# Fitting a nanobody to a MoaD/ThiS family protein

The target, a MoaD/ThiS family protein from a Candidatus Bathyarchaeota archaeon: MEVYVKFFSSLARQAGRQRIMEFKEGITLADAVEDIFRTLKRGKLRLIDERSTLSYVKVFHNGKIADGKSVLRDGDETAFYPPISGG

The starting nanobody: QVQLQESGGGLVQAGGSLRLSCAASGRTDDIYTMGWFRQAPGKEREFVTAISLSGFNINYADSVKGRFTISRDNAKNTAYLQMNSLKPEDTAVYYCAGSNKWGALRRERFDYWGQGTQVTVSS

Structure prediction before any mutation:
Amino acid sequence: MEVYVKFFSSLARQAGRQRIMEFKEGITLADAVEDIFRTLKRGKLRLIDERSTLSYVKVFHNGKIADGKSVLRDGDETAFYPPISGG
Amino acid sequence: QVQLQESGGGLVQAGGSLRLSCAASGRTDDIYTMGWFRQAPGKEREFVTAISLSGFNINYADSVKGRFTISRDNAKNTAYLQMNSLKPEDTAVYYCAGSNKWGALRRERFDYWGQGTQVTVSS
């Protein structure tokens, strides 16, 4: 099944604005997000090497605050926002 | 350009073990998912296993679960397939595959292919 993975702001500059990922049926949002976070930290995307930076990333599932226990379905959207500095 | 080179194939008795290696070279930055497919004579190429770049997302075909283990060494751009408790029905040409997708399972999602290595399991 396919899931749309969207990145915003600095994450988009590193990973692109959108990717389509193929997961096996029955994967939870938590497991998919963990795979995505680990991919963002690995050497291919060298600008995100710190776990603490990823702790503040906001994740949305189909437009709502992510629930890690949710099971992903074909065509679902996940959106990743980096922390915002005040200004 | 990405090149995938398999090694480690051969002849083994049923119940035995083999370890396949797949070394990637060239523009390896384009490889996120690595996997193995196999093709027996007269059959279609079938999925065996795949591993994500992080190693967190690993998938196995039901026919090999518990017997085969995929791993990767990203510093060497190499994937490994440990095949234990081999059966005659595991006899096939094994192909290493790579994808620029962060997650890939279907054959159509893999962009790069090795030339294959023969595995023969005698009874």

The site spans a target helix carrying Asp35, Arg38 and Thr39, the loop after it, and a strand carrying Glu22 and Phe23. The nanobody's CDR2 lies against the helix, CDR3 follows the strand, and CDR1 reaches the target's Lys44. Numbering is sequential along each chain, with no antibody scheme applied.

Every structure and binding effect here is computed, not measured. Each step mutates the running best, initially the starting nanobody.

## The CDR3 turn and the contacts near Lys44

Step 1 is A104K, at a CDR3 alanine that grazes the target's Glu22. Is it tolerated without loss of predicted affinity?

Result: No, predicted affinity falls sharply, and no reliable pose emerges. Lysine might complement the glutamate, but this turn may lack room for it.

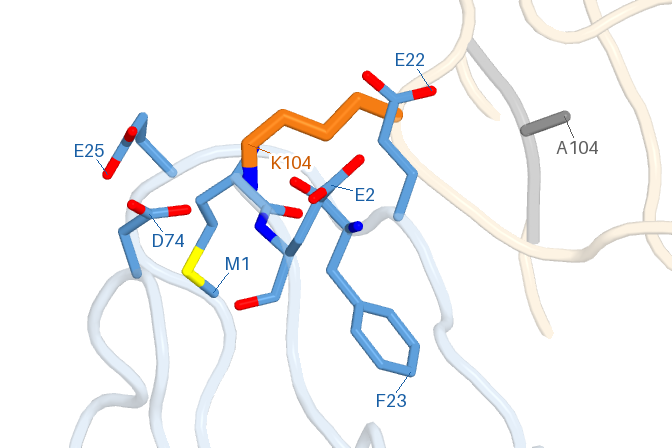
A104K overlaid on the earlier pose near Glu22 and Phe23, with the old side chain gray, the new one orange and target residues blue. The close-ups each come from a single predicted structure, whose polar contacts are dashed; the text goes by what most predictions agree on, which may be fewer bonds.

Step 2 is Y32Q+G103I. CDR1's Tyr32 rests on the target's Thr39 and Lys44, while CDR3's Gly103 hydrogen-bonds to Glu22, backbone to backbone. Would modelled binding be unaffected?

Result: No, it drops steeply, leaving no trustworthy pose. Lost aromatic packing or a crowded backbone pairing could each be responsible.

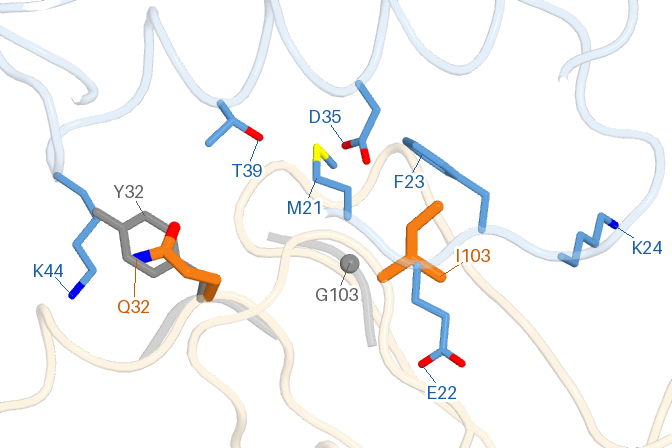
Y32Q+G103I overlaid on the earlier pose, with the target's Glu22, Thr39 and Lys44.

Step 3 is L53P, at a CDR2 leucine lying against the target's Lys44. Is it deleterious to predicted binding?

Result: Yes, severely, and the nanobody cannot be placed reliably. Proline removes an amide hydrogen and restricts the backbone, which may distort CDR2.

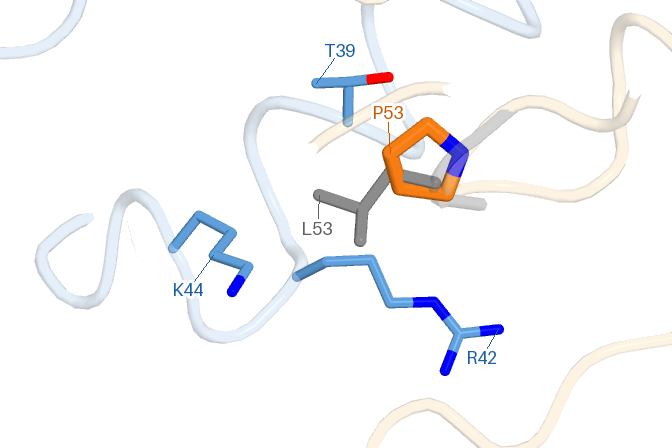
L53P overlaid on the earlier pose, near the target's Thr39, Arg42 and Lys44.

## The side chains at 56 and 105

Step 4 is F56E+L105E. CDR2's Phe56 covers the target's Asp31, Glu34, Asp35 and Arg38. CDR3's Leu105 lies along Glu22, Phe23 and Lys24, its backbone bonded to Glu22. Does the pair compromise computed binding relative to the running best?

Result: Yes, heavily, with no dependable pose. Both carboxylates would sit beside acidic target residues, so repulsion is plausible at either position.

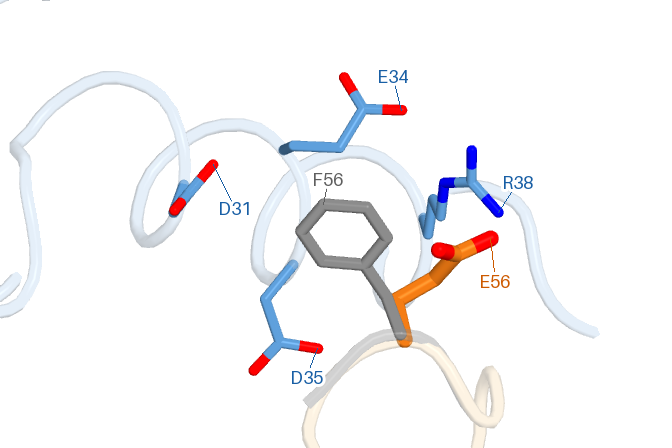
F56E overlaid on the earlier pose, with the target's Asp31, Glu34, Asp35 and Arg38.

Step 5 is F56Y+L105D, at the same helix and strand contacts. Is this pair tolerated in the prediction?

Result: No, much of the expected affinity is lost, and the pose is uncertain. Tyrosine keeps the ring, so suspicion falls on aspartate beside the target's Glu22, though neither mutation is tested alone.

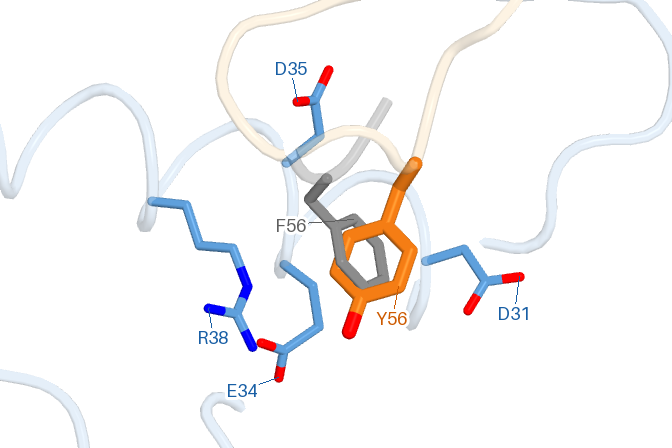
F56Y with the target's Asp31, Glu34, Asp35 and Arg38.

Step 6 is Y32N+L105W, replacing the tyrosine on the target's Thr39 and Lys44 and the leucine along its strand. Would predicted binding stay the same?

Result: No, it falls a long way, without a credible pose. Tryptophan may be too bulky, but both poorly scoring pairs that alter Tyr32 also remove its ring, which could be enough.

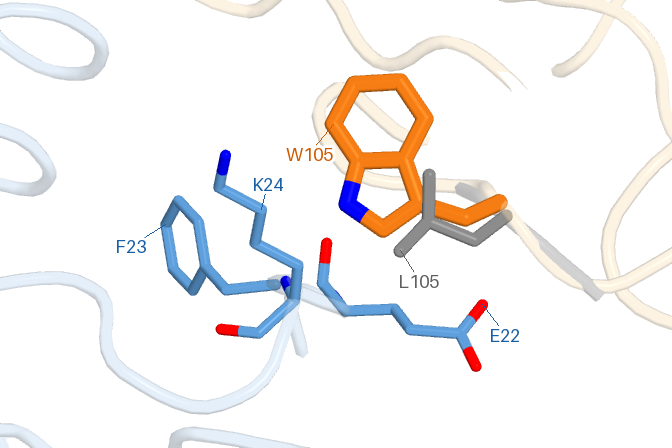
L105W overlaid on the earlier pose, beside the target's Glu22, Phe23 and Lys24.

## Small residues in CDR2 and CDR3

Step 7 is A104L, returning to the alanine that brushes the target's Glu22. Is it deleterious to modelled binding?

Result: Yes, strongly, and no clear pose forms. Charged lysine and nonpolar leucine fare alike, suggesting that size is the obstacle.

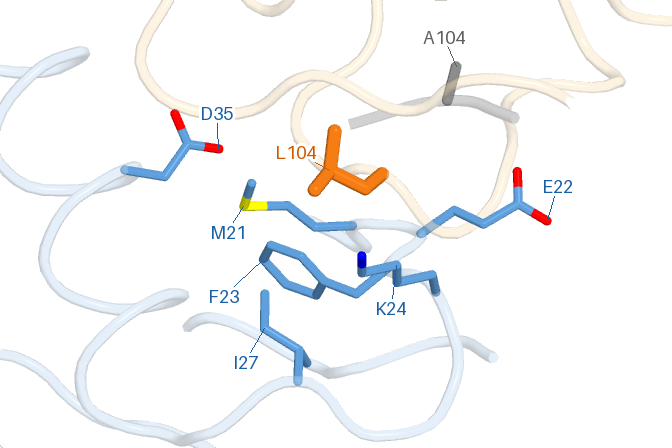
A104L overlaid on the earlier pose, near the target's Met21, Glu22 and Phe23.

Step 8 is S54A. This CDR2 serine hydrogen-bonds to the target's Asp35 and touches Arg38. Does the mutation compromise predicted binding?

Result: No, it roughly matches the running best, which stays in place. Alanine touches both residues, and the backbone of the binder's Phe56 now bonds to Asp35, though Phe56 leaves Asp31. The binder's Asn57 trades packing on Asp35 for Phe23 and a bond to Glu22's backbone. These gains may offset the missing hydroxyl.

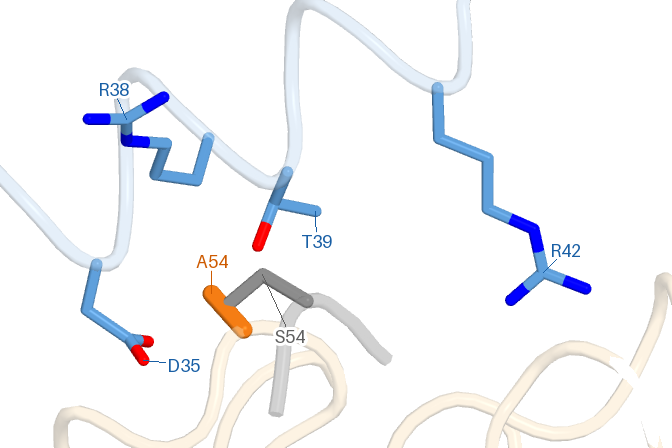
S54A with the target's Asp35, Arg38 and Thr39.

Step 9 is G103N, at the glycine paired with the backbone of the target's Glu22. Is it tolerated without loss of computed affinity?

Result: No, the predicted loss is large, and no firm pose remains. This pairing probably needs glycine's compactness or flexibility, which would also fit step 2.

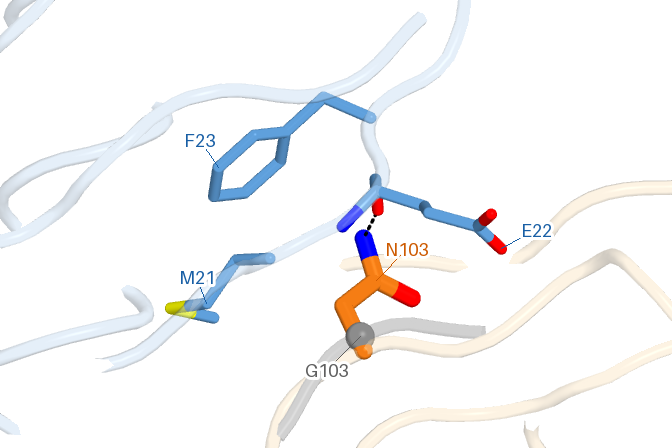
G103N with the target's Met21, Glu22 and Phe23.

Step 10 is S54G, again at the serine contacting the target's Asp35 and Arg38. Would predicted binding be unaffected?

Result: No, it rises, and this becomes the running best. Gly54 only skims the helix, but the backbones of the binder's Gly55 and Phe56 now bond to Asp35. Asn57 gives up packing there and bonds to Glu22's backbone. Glycine may let the loop wrap around Asp35 more closely than serine or alanine allows.

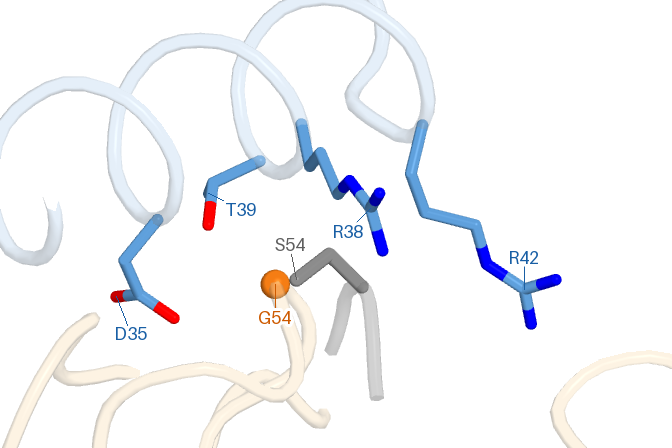
S54G with the target's Asp35, Arg38 and Thr39.

## The charged patches and the strand

Step 11 is R106Y. This CDR3 arginine forms salt bridges with the target's Glu2 and Glu22, and also holds Glu22 through packing and a backbone bond. Is the mutation deleterious to expected binding?

Result: Yes, greatly, with no convincing pose. Tyrosine cannot balance two carboxylates, so the lost charge is the likely cause.

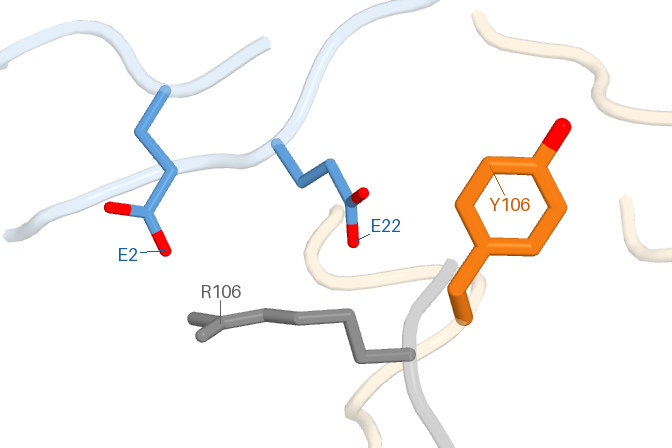
R106Y with the target's Glu2 and Glu22.

Step 12 is D29Q+F56I. CDR1's Asp29, initially salt-bridged to the target's Lys44, now just leans on it. Phe56 covers the helix and bonds to Asp35 through its backbone. Does the pair compromise predicted binding?

Result: No, it is an improvement, and both mutations carry forward. Gln29 has no steady contact, while Ile56 keeps all of phenylalanine's. The backbones of the binder's Leu53 and Gly54 gain bonds to Arg42, and its Arg109 loses one to the target's Ile20. CDR2 may seat better, but neither mutation can take the credit alone.

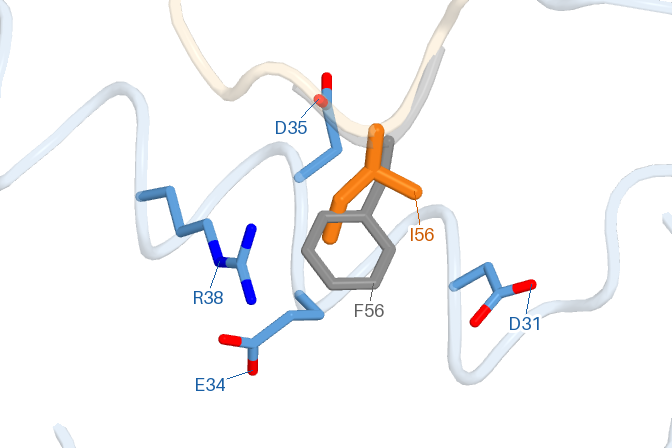
F56I with the target's Asp31, Glu34, Asp35 and Arg38.

Step 13 is L105Y. In the running best, Leu105 contacts only the target's Glu22, through packing and a backbone bond. Is tyrosine tolerated without loss of modelled affinity?

Result: Yes, predicted affinity is about unchanged, and leucine stays. Tyrosine repeats the same contacts, so the ring apparently fits without adding anything.

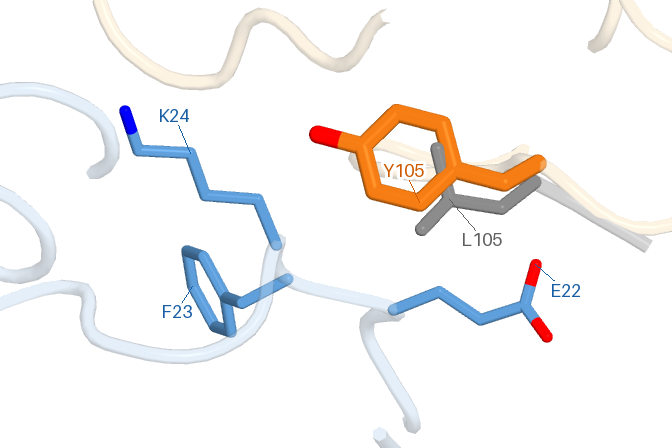
L105Y with the target's Glu22, Phe23 and Lys24.

## Around Asp35 and Phe23

Step 14 is S52K+N57I, both in CDR2. Ser52 hydrogen-bonds to the target's Asp35. Asn57 bonds to the backbones of Glu22 and Lys24, touches Phe23, and offers its own backbone to Asp35. Would computed binding be unaffected?

Result: No, it drops sharply, and the pose becomes unreliable. Isoleucine cannot make asparagine's side-chain bonds, and lysine may not fit serine's space.

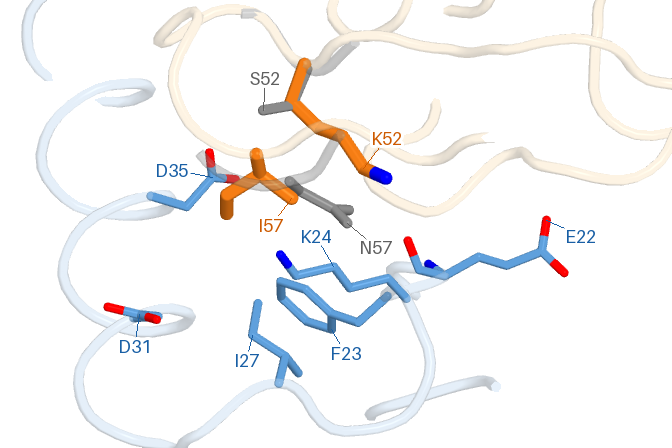
S52K+N57I overlaid on the earlier pose, with the target's Glu22, Lys24 and Asp35.

Step 15 is G55R, at a CDR2 glycine whose backbone bonds to the target's Asp35. Is it deleterious to predicted binding?

Result: No, it is about neutral, and is not kept. Arg55 sits near the like-charged Arg42, and CDR2 loses backbone bonds to Asp35, Thr39 and Arg42. New bonds from the binder's Gly54 to Arg38 and from Arg109 to Ile20 may compensate.

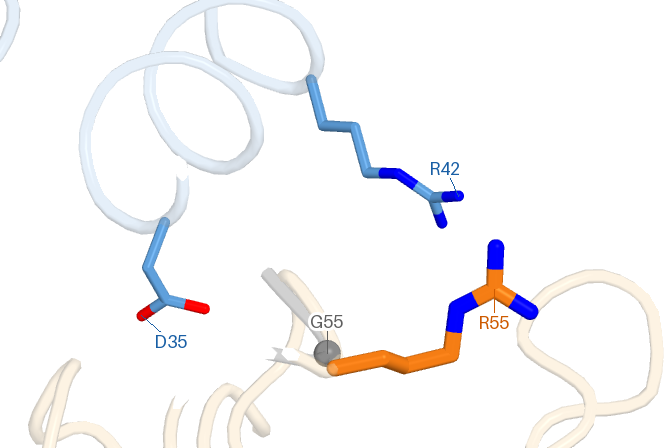
G55R with the target's Asp35 and Arg42.

Step 16 is N57Y+N59M. Asn57 links the target's strand and helix, and CDR2's Asn59 rests on Lys24. Does the pair compromise modelled binding?

Result: Yes, badly, with no settled pose. As in step 14, losing Asn57's amide is a plausible cause, though the second mutation prevents certainty.

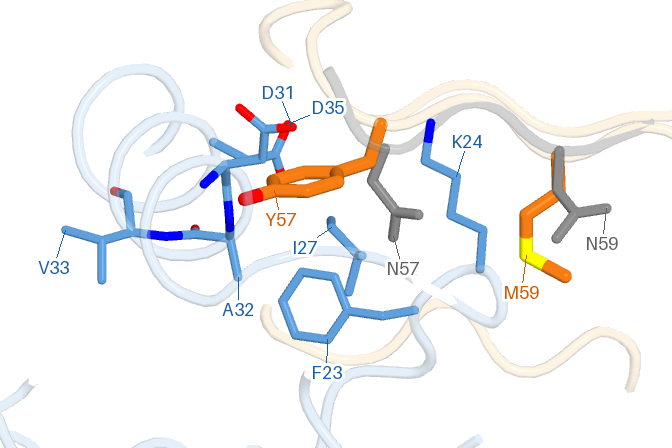
N57Y+N59M overlaid on the earlier pose, with the target's Phe23, Lys24 and Asp35.

Step 17 is L105F, at the leucine contacting the target's Glu22. Is it tolerated without loss of predicted affinity?

Result: Yes, predicted affinity even improves, making this the running best. Phenylalanine keeps the Glu22 contacts and reaches Phe23 and Lys24, as the starting leucine once did. Broader packing probably helps, though the contacts do not reveal why tyrosine misses it.

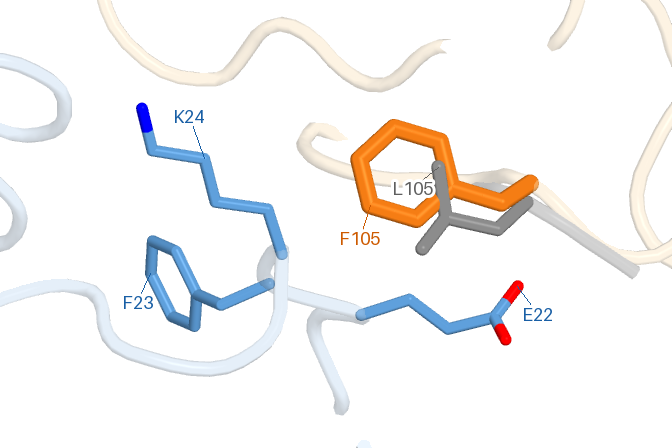
L105F with the target's Glu22, Phe23 and Lys24.

## The whole interface

The best design overall carries D29Q+S54G+F56I+L105F: QVQLQESGGGLVQAGGSLRLSCAASGRTQDIYTMGWFRQAPGKEREFVTAISLGGININYADSVKGRFTISRDNAKNTAYLQMNSLKPEDTAVYYCAGSNKWGAFRRERFDYWGQGTQVTVSS

It is predicted to bind far better than the start, with a confidently modelled interface in which Gln29 touches the target's Lys44.

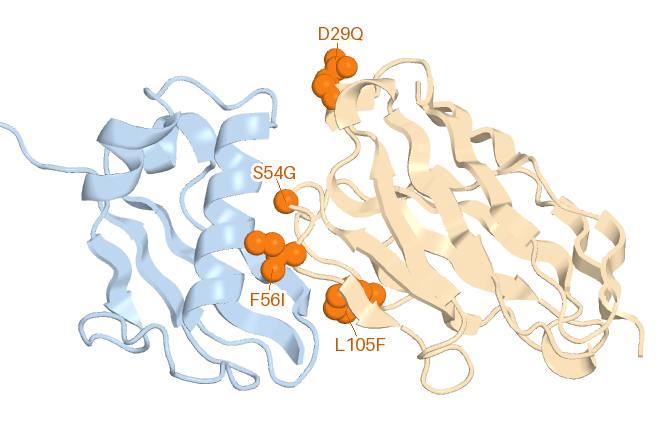
The final complex, target pale blue and binder pale orange, with side chains that differ from the start as orange spheres.

## What this target wants

Along the strand, the predictions favor a compact Gly103 and Ala104, phenylalanine at binder position 105, and Arg106 facing the target's Glu2 and Glu22. The binder's Trp102, never mutated, packs into a largely nonpolar patch including Phe7, Met21, Leu40 and Leu45.

Along the helix, they favor glycine at binder position 54, with CDR2's backbone bonding to Asp35, Thr39 and Arg42, and a nonpolar side chain at 56. Polar Ser52 and Asn57 and aromatic Tyr32 look worth keeping, although they were changed only in pairs.

The predictions argue against enlarging 103 or 104, placing proline at 53 and removing the charge at 106. Less certainly, they disfavor acidic side chains at 56 or 105.